# Designing a minibinder for the strand edge of a pyrophosphokinase

The binder covered a surface built around the target's C-terminal strand, with a helix on one side and a neighbouring strand and loop on the other. The target was 2-amino-4-hydroxy-6-hydroxymethyldihydropteridine pyrophosphokinase from Aquificaceae, an enzyme of folate biosynthesis.

Target sequence: MATVYLGLGSNVGDRISYILKAIEKLEEFLEIEKISTVYESKAWGFENQGNFLNFVLKAKTSLLPQELLLKIKKVEKEVGRKERFKWGPREIDIDILLYKDEVIRTKLLKVPHPFLEKRDFFVYPLLEIEPNVIHPIYRKPLKEFKPENTLKPFCCILKV

Starting binder, 64 residues: MEEIELELKDGTKIPAILNDENYLILPSGIIFKILRKGDFLILEPLSKDGPELIMQIKRITFIR

All structures and outcomes described here were computed, and none was measured in an experiment.

In the starting design, the binder's fifth strand paired with the target's C-terminal strand through backbone hydrogen bonds, from binder Leu41 to target Leu158 and from binder Leu43 to target Cys156. Binder Phe40 and Ile42 reached Leu20 on the target's helix, while the binder's own helix lay over target Thr37, Tyr39 and Pro153. Every change below was made in the binder, and each variant was built from and compared with the incumbent, the best design at that point.

## 1. Met55Tyr

Met55Tyr ranked far lower than the starting design, which remained the incumbent. From the binder's helix, methionine had rested against target Thr37, Tyr39 and Pro153. Tyrosine only grazed target Thr37, Tyr39 and Glu128, and binder Ile54 lost its contact with target Thr37. A rigid ring probably could not settle where a flexible chain had fitted.

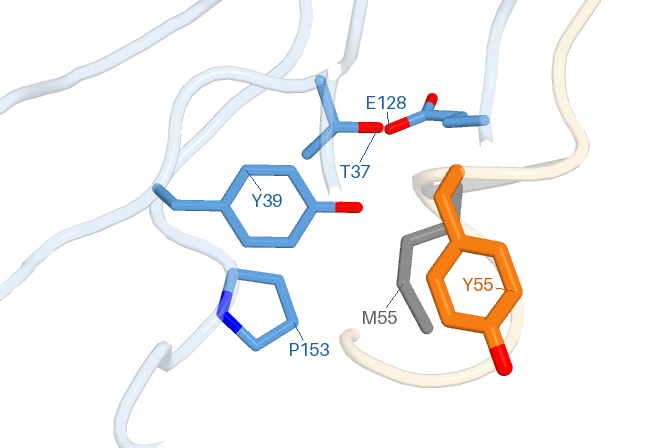
Met55Tyr, with the old side chain in gray, the new one in orange, and target Thr37, Tyr39, Glu128 and Pro153 in blue. Dashes in these pictures mark polar contacts in a single prediction; the description keeps to bonds found in a majority of the models.

## 2. Leu41Met

Leu41Met left the ranking essentially unchanged and was not kept. Either residue at this fifth-strand position formed a backbone hydrogen bond with target Leu158 and touched target Val160. Strand pairing depends on main-chain atoms, which may explain why a similar hydrophobic side chain served equally well.

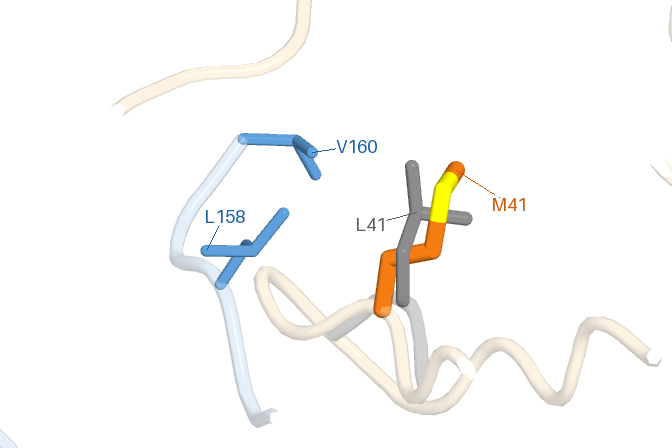
Leu41Met beside target Leu158 and Val160.

## 3. Glu44Phe

The predicted effect of Glu44Phe was positive, and this variant became the incumbent. Glutamate, on the pairing strand, had hardly reached target Phe154 and Cys155. Phenylalanine lay against both and also met target Ile16. These residues form a nonpolar patch, which an aromatic ring was probably better suited to cover than a carboxylate.

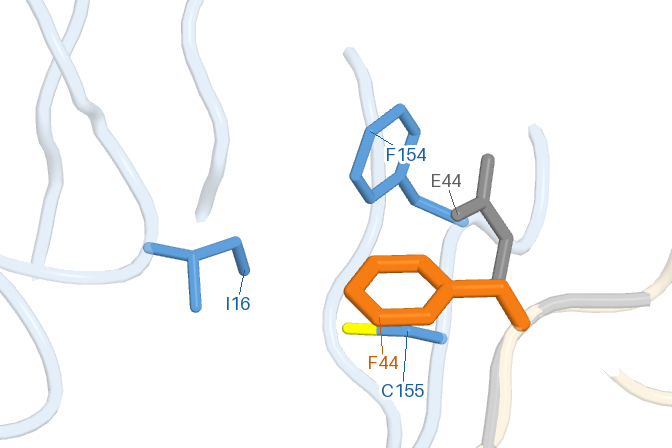
Glu44Phe with target Ile16, Phe154 and Cys155.

## 4. Ile42Tyr

Ile42Tyr ranked lower and was set aside. Isoleucine on the fifth strand had spanned target Leu20 and Cys155. Tyrosine kept the first but exchanged the second for target Ile157, and binder Asp39 came close to the like-charged target Glu27. The space between the target's helix and strand may suit a compact, branched residue better than a long ring.

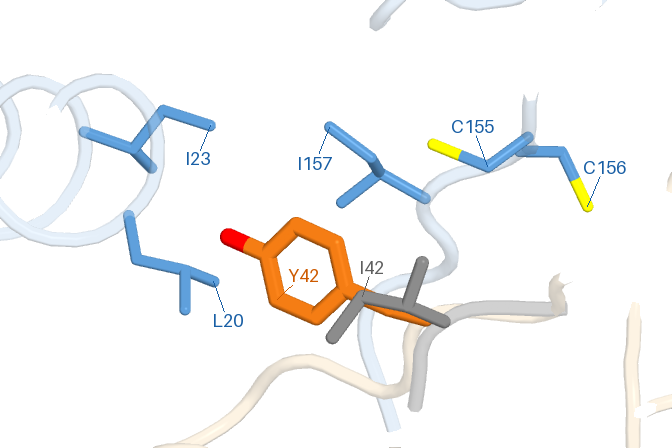
Ile42Tyr among target Leu20, Ile23, Cys155 and Ile157.

## 5. Pro51Glu

With Pro51Glu the design ranked higher, and the change joined Phe44 in the incumbent. Proline in the binder's helix had leaned on target Pro153. Glutamate preserved that contact and added a salt bridge to target Lys152, a plausible source of the gain. Elsewhere, binder Phe40 reached target Glu24, and binder Phe62 met target Val160.

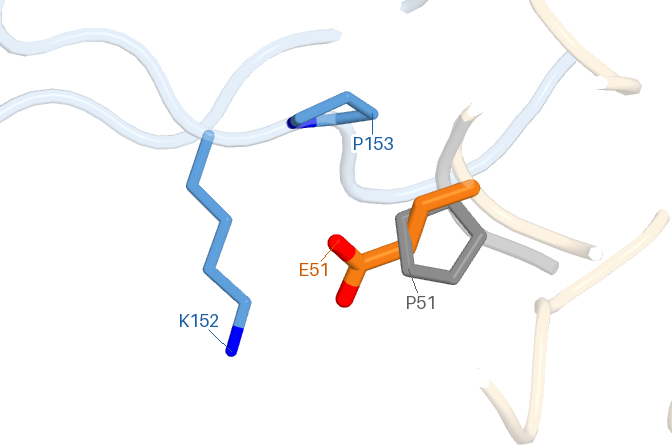
Pro51Glu next to target Lys152 and Pro153.

## 6. Met55Gln

Met55Gln was neutral in the ranking, so methionine stayed. Glutamine covered the same target residues, Thr37, Tyr39 and Pro153, and formed a hydrogen bond to Tyr39. The new bond brought no evident advantage, perhaps because a polar group must give up bonds to water when it enters an interface.

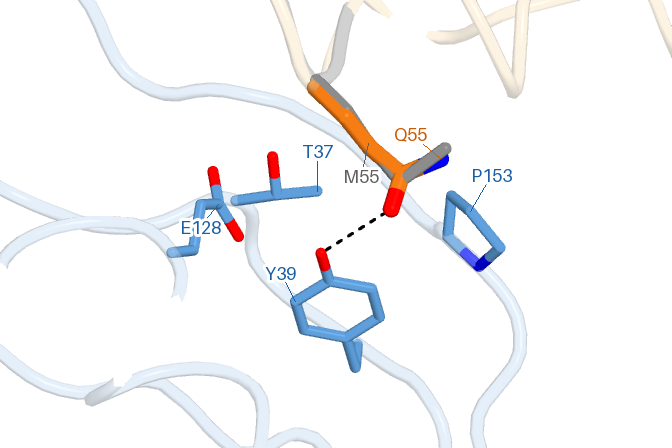
Met55Gln with target Thr37, Tyr39, Glu128 and Pro153.

## 7. Lys37Gln/Ile54Tyr

Lys37Gln/Ile54Tyr had a strongly negative predicted effect, and neither change was kept. On the fourth strand, glutamine still touched target Leu20 but lacked lysine's hydrogen bond to target Ser17. In the helix, tyrosine retained isoleucine's partners and added a hydrogen bond to the backbone of target Cys155.

However, binder Glu51 lost target Lys152 and Pro153, and binder Leu43 no longer nestled against target Cys156. The larger ring may have displaced its neighbours, although this variant could not separate the two changes.

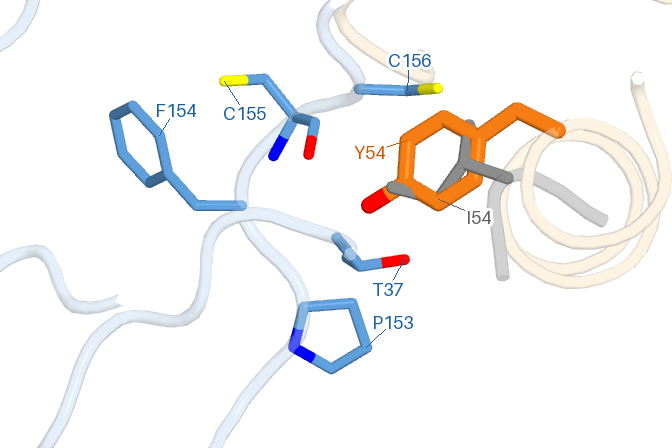
Ile54Tyr near target Thr37, Pro153, Cys155 and Cys156.

## 8. Ile54Val

Ile54Val ranked about level with the incumbent and was not adopted. Isoleucine had touched target Thr37, Pro153, Cys155 and Cys156, whereas the shorter valine reached only Cys156. The lost contacts apparently mattered little while a compact hydrophobic residue remained at this helix position.

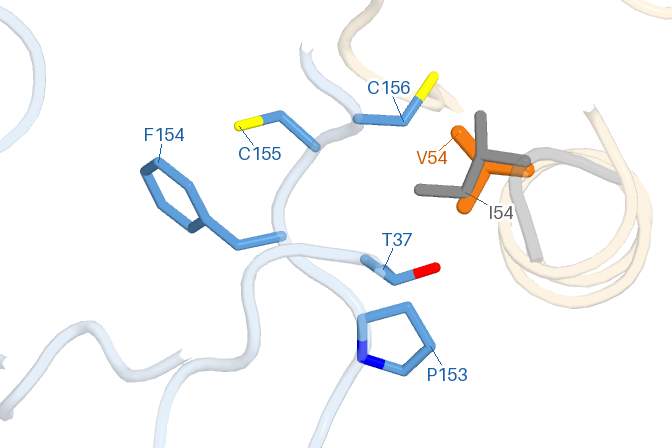
Ile54Val facing target Thr37, Pro153, Cys155 and Cys156.

## 9. Pro45Arg

Pro45Arg sent the design far lower in the ranking, and proline was retained. Proline on the fifth strand had sat against target Phe154, while arginine instead hydrogen-bonded to the backbone of target Pro153. Other losses included the salt bridge from binder Glu51 to target Lys152 and the contact of binder Ile54 with target Thr37. Proline's rigidity may have helped position the helix that followed.

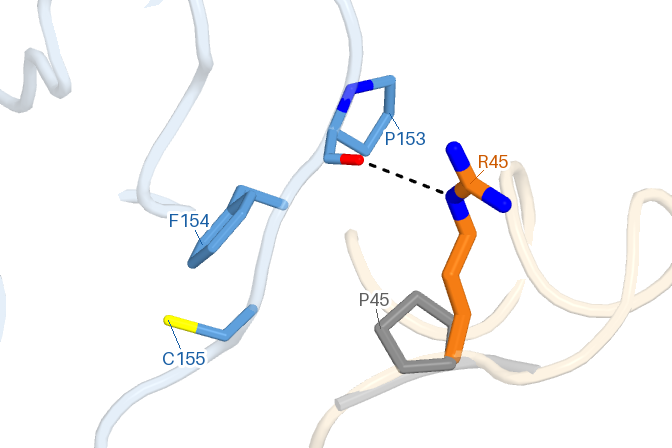
Pro45Arg alongside target Pro153, Phe154 and Cys155.

## 10. Ile54Tyr/Ile57Glu

The Ile54Tyr/Ile57Glu variant ranked far lower and was discarded. Tyrosine held none of the contacts Ile54 had made, and glutamate in the following loop gave up the contact of Ile57 with target Leu158. The salt bridge from binder Lys9 to target Glu128 also disappeared. Both variants containing Tyr54 fared poorly, which cast suspicion on the ring, but placing a charge beside a leucine could also have contributed.

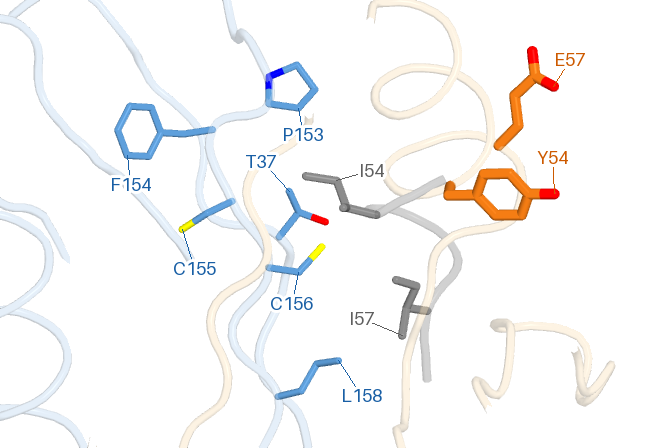
Ile54Tyr/Ile57Glu with target Thr37, Pro153, Cys156 and Leu158.

## 11. Phe40Gly

For Phe40Gly the predicted effect was negative, leaving the incumbent in place. Phenylalanine had spread across target Leu20, Ile23, Glu24, Ile157 and Lys159, while glycine merely brushed the target's last residues. Binder Lys37 also lost its hydrogen bond to target Ser17. Beyond removing a side chain, glycine makes a backbone more flexible, which may have unsettled the pairing strand.

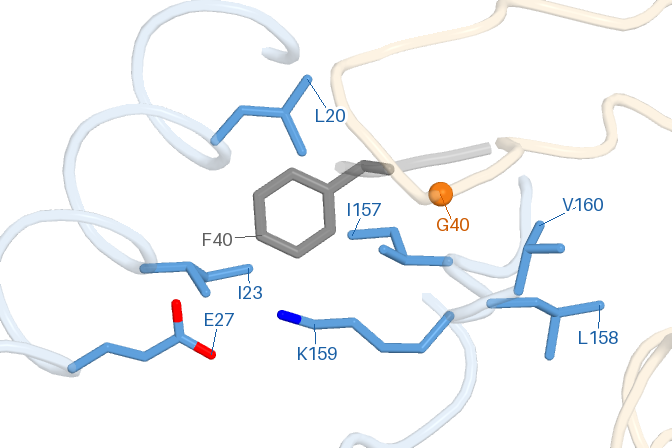
Phe40Gly opposite target Leu20, Ile23, Ile157 and Lys159.

## 12. Ile4Tyr/Ile42Val

Ile4Tyr/Ile42Val ranked higher, and both changes passed into the incumbent. On the first strand, Ile4 had made no lasting target contact, and tyrosine only skimmed target Val160. Valine at position 42 touched target Leu20 and Cys155, just as isoleucine had. Binder Phe40 lost target Glu24, and binder Phe62 drew back from target Val160. These contacts did not explain the gain, and neither change was tested alone.

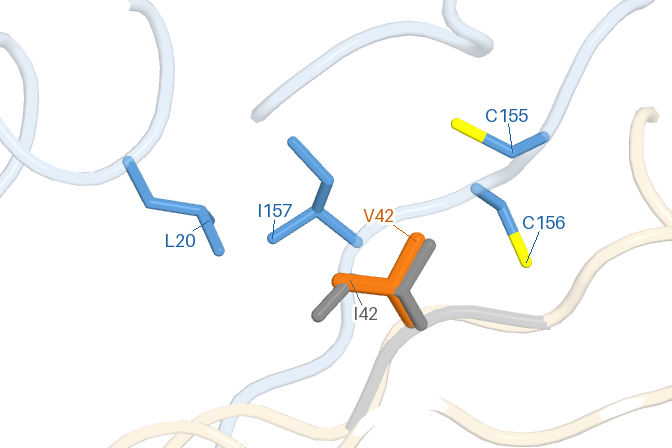
Ile42Val with target Leu20, Cys155, Cys156 and Ile157.

## 13. Lys37Phe

Lys37Phe made no appreciable difference to the ranking and was not carried forward. In this incumbent, lysine simply lay against target Leu20. Phenylalanine extended along the target's helix to Lys21 and Glu24 as well, but binder Phe40 lost target Leu20. The gain and the loss may have cancelled.

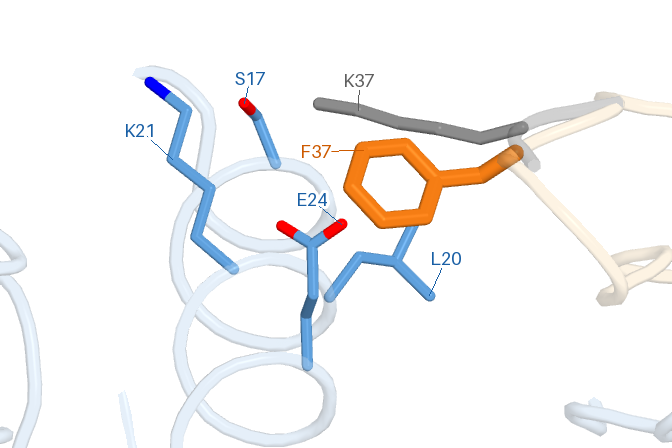
Lys37Phe beside target Ser17, Leu20, Lys21 and Glu24.

## 14. Asp39Glu

The predicted effect of Asp39Glu was neutral, so aspartate remained. Both loop residues touched target Lys159 and made a backbone hydrogen bond to target Val160. The longer glutamate added a salt bridge to target Lys159 but also approached target Glu27, so repulsion may have offset the attraction.

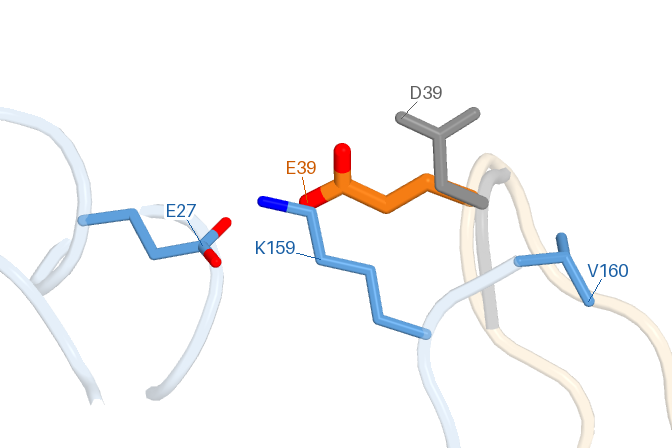
Asp39Glu near target Glu27, Lys159 and Val160.

## 15. Phe40Ala

Phe40Ala ranked roughly even with the incumbent, which kept its phenylalanine. Alanine gave up target Leu20, Ile23 and Ile157 and retained only Lys159, with which binder Asp39 now formed a salt bridge. The ring thus seemed dispensable. Glycine's earlier penalty may have come from backbone flexibility, although that change was made in a different incumbent.

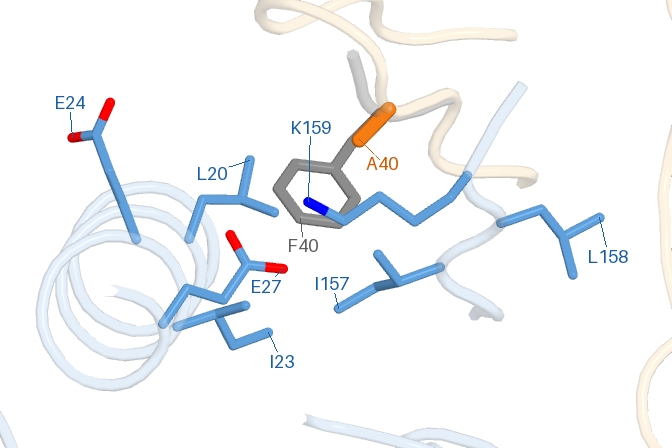
Phe40Ala with target Leu20, Ile23, Ile157 and Lys159.

## 16. Asp39Phe

After Asp39Phe the ranking held steady, and the incumbent stood. Phenylalanine reproduced aspartate's contact with target Lys159 and its backbone hydrogen bond to target Val160. Since acidic and aromatic residues fared alike, this loop position probably contributed mainly through its backbone.

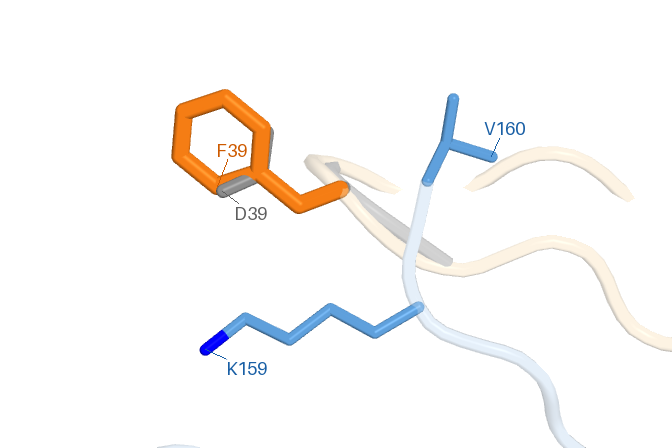
Asp39Phe next to target Lys159 and Val160.

## 17. Met55Lys

Met55Lys ranked neither clearly higher nor lower and was not kept. Lysine stayed against target Pro153 but lost methionine's contacts with target Thr37 and Tyr39. Taken with glutamine and tyrosine, this suggested that a slender, flexible shape mattered more here than polarity or charge.

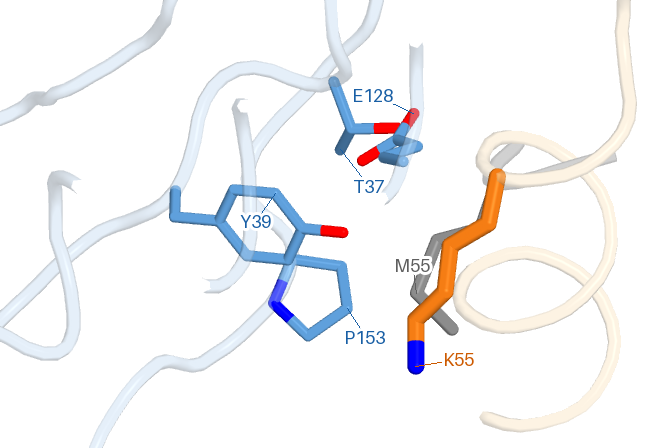
Met55Lys among target Thr37, Tyr39, Glu128 and Pro153.

## 18. Phe62Lys

Phe62Lys had a negligible predicted effect, and phenylalanine stayed. Both residues on the sixth strand made only glancing contact with target Val160, as would fit a tolerant position at the rim. Binder Pro45 lost its contact with target Phe154 at no apparent cost.

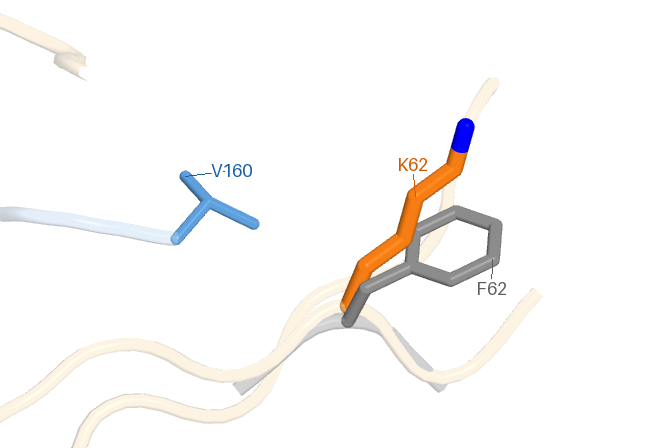
Phe62Lys near target Val160.

## 19. Glu51Leu/Ile60Gln

Glu51Leu/Ile60Gln ranked far lower and was rejected. Leucine still touched target Pro153 but could not form the salt bridge to target Lys152. On the sixth strand, isoleucine had covered target Leu158, whereas glutamine only grazed target Glu33 and Lys34.

Binder Arg59 gained contacts, including a salt bridge to target Glu128, while binder Ile54 lost target Thr37 and Pro153. The missing charge pair, the lost hydrophobic contact or both could have caused the drop.

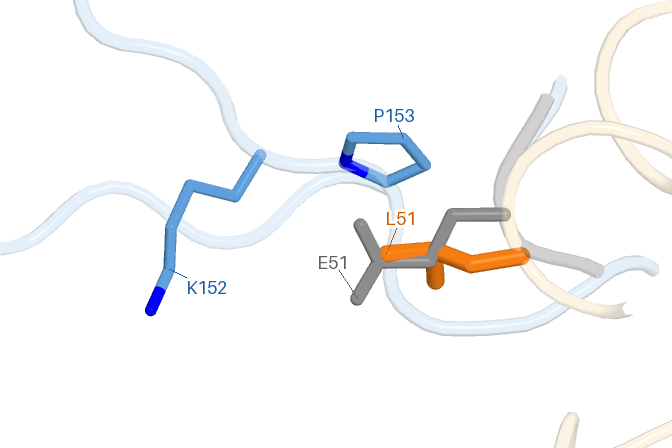
Glu51Leu with target Lys152 and Pro153.

## The final design

The best design was variant 12, which carried Ile4Tyr/Ile42Val/Glu44Phe/Pro51Glu. It ranked far higher than the start, and its interface was predicted with confidence.

Final sequence: MEEYELELKDGTKIPAILNDENYLILPSGIIFKILRKGDFLVLFPLSKDGEELIMQIKRITFIR

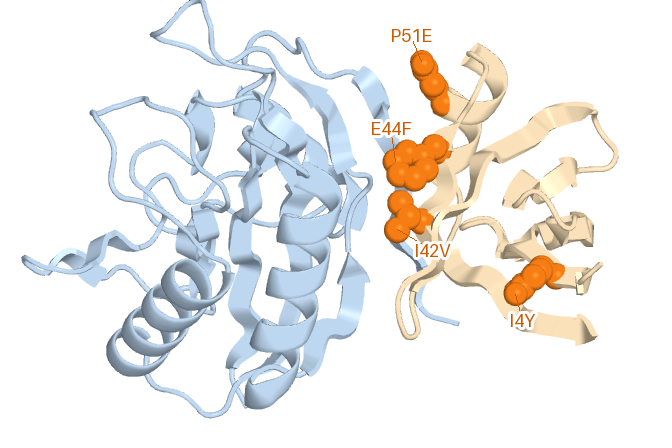
The final complex, with the target in pale blue, the binder in pale orange and side chains that differ from the start as orange spheres.

## What this target wants from a binder

The predictions favored a binder strand paired with the target's C-terminal edge, held by the backbones of binder positions 39, 41 and 43. The clearest side-chain preferences were an aromatic residue at binder position 44, over target Ile16, Phe154 and Cys155, and a glutamate at position 51, beside target Lys152. Compact, branched hydrophobic residues suited binder positions 42 and 54, proline suited 45, and a flexible chain suited 55. Tyr4 and Val42 were favored as a pair. Nonpolar residues at binder positions 57 and 60 covered target Leu158, though their value was tested only in combined changes.

The predictions disfavored tyrosine at binder positions 42 and 55, and possibly 54, along with glycine at 40 and arginine at 45. Positions 39, 41 and 62 tolerated the substitutions tried, as 37 did phenylalanine and 40 did alanine. Across the series, a new contact was a poor guide by itself and had to be weighed against what the neighbouring residues lost.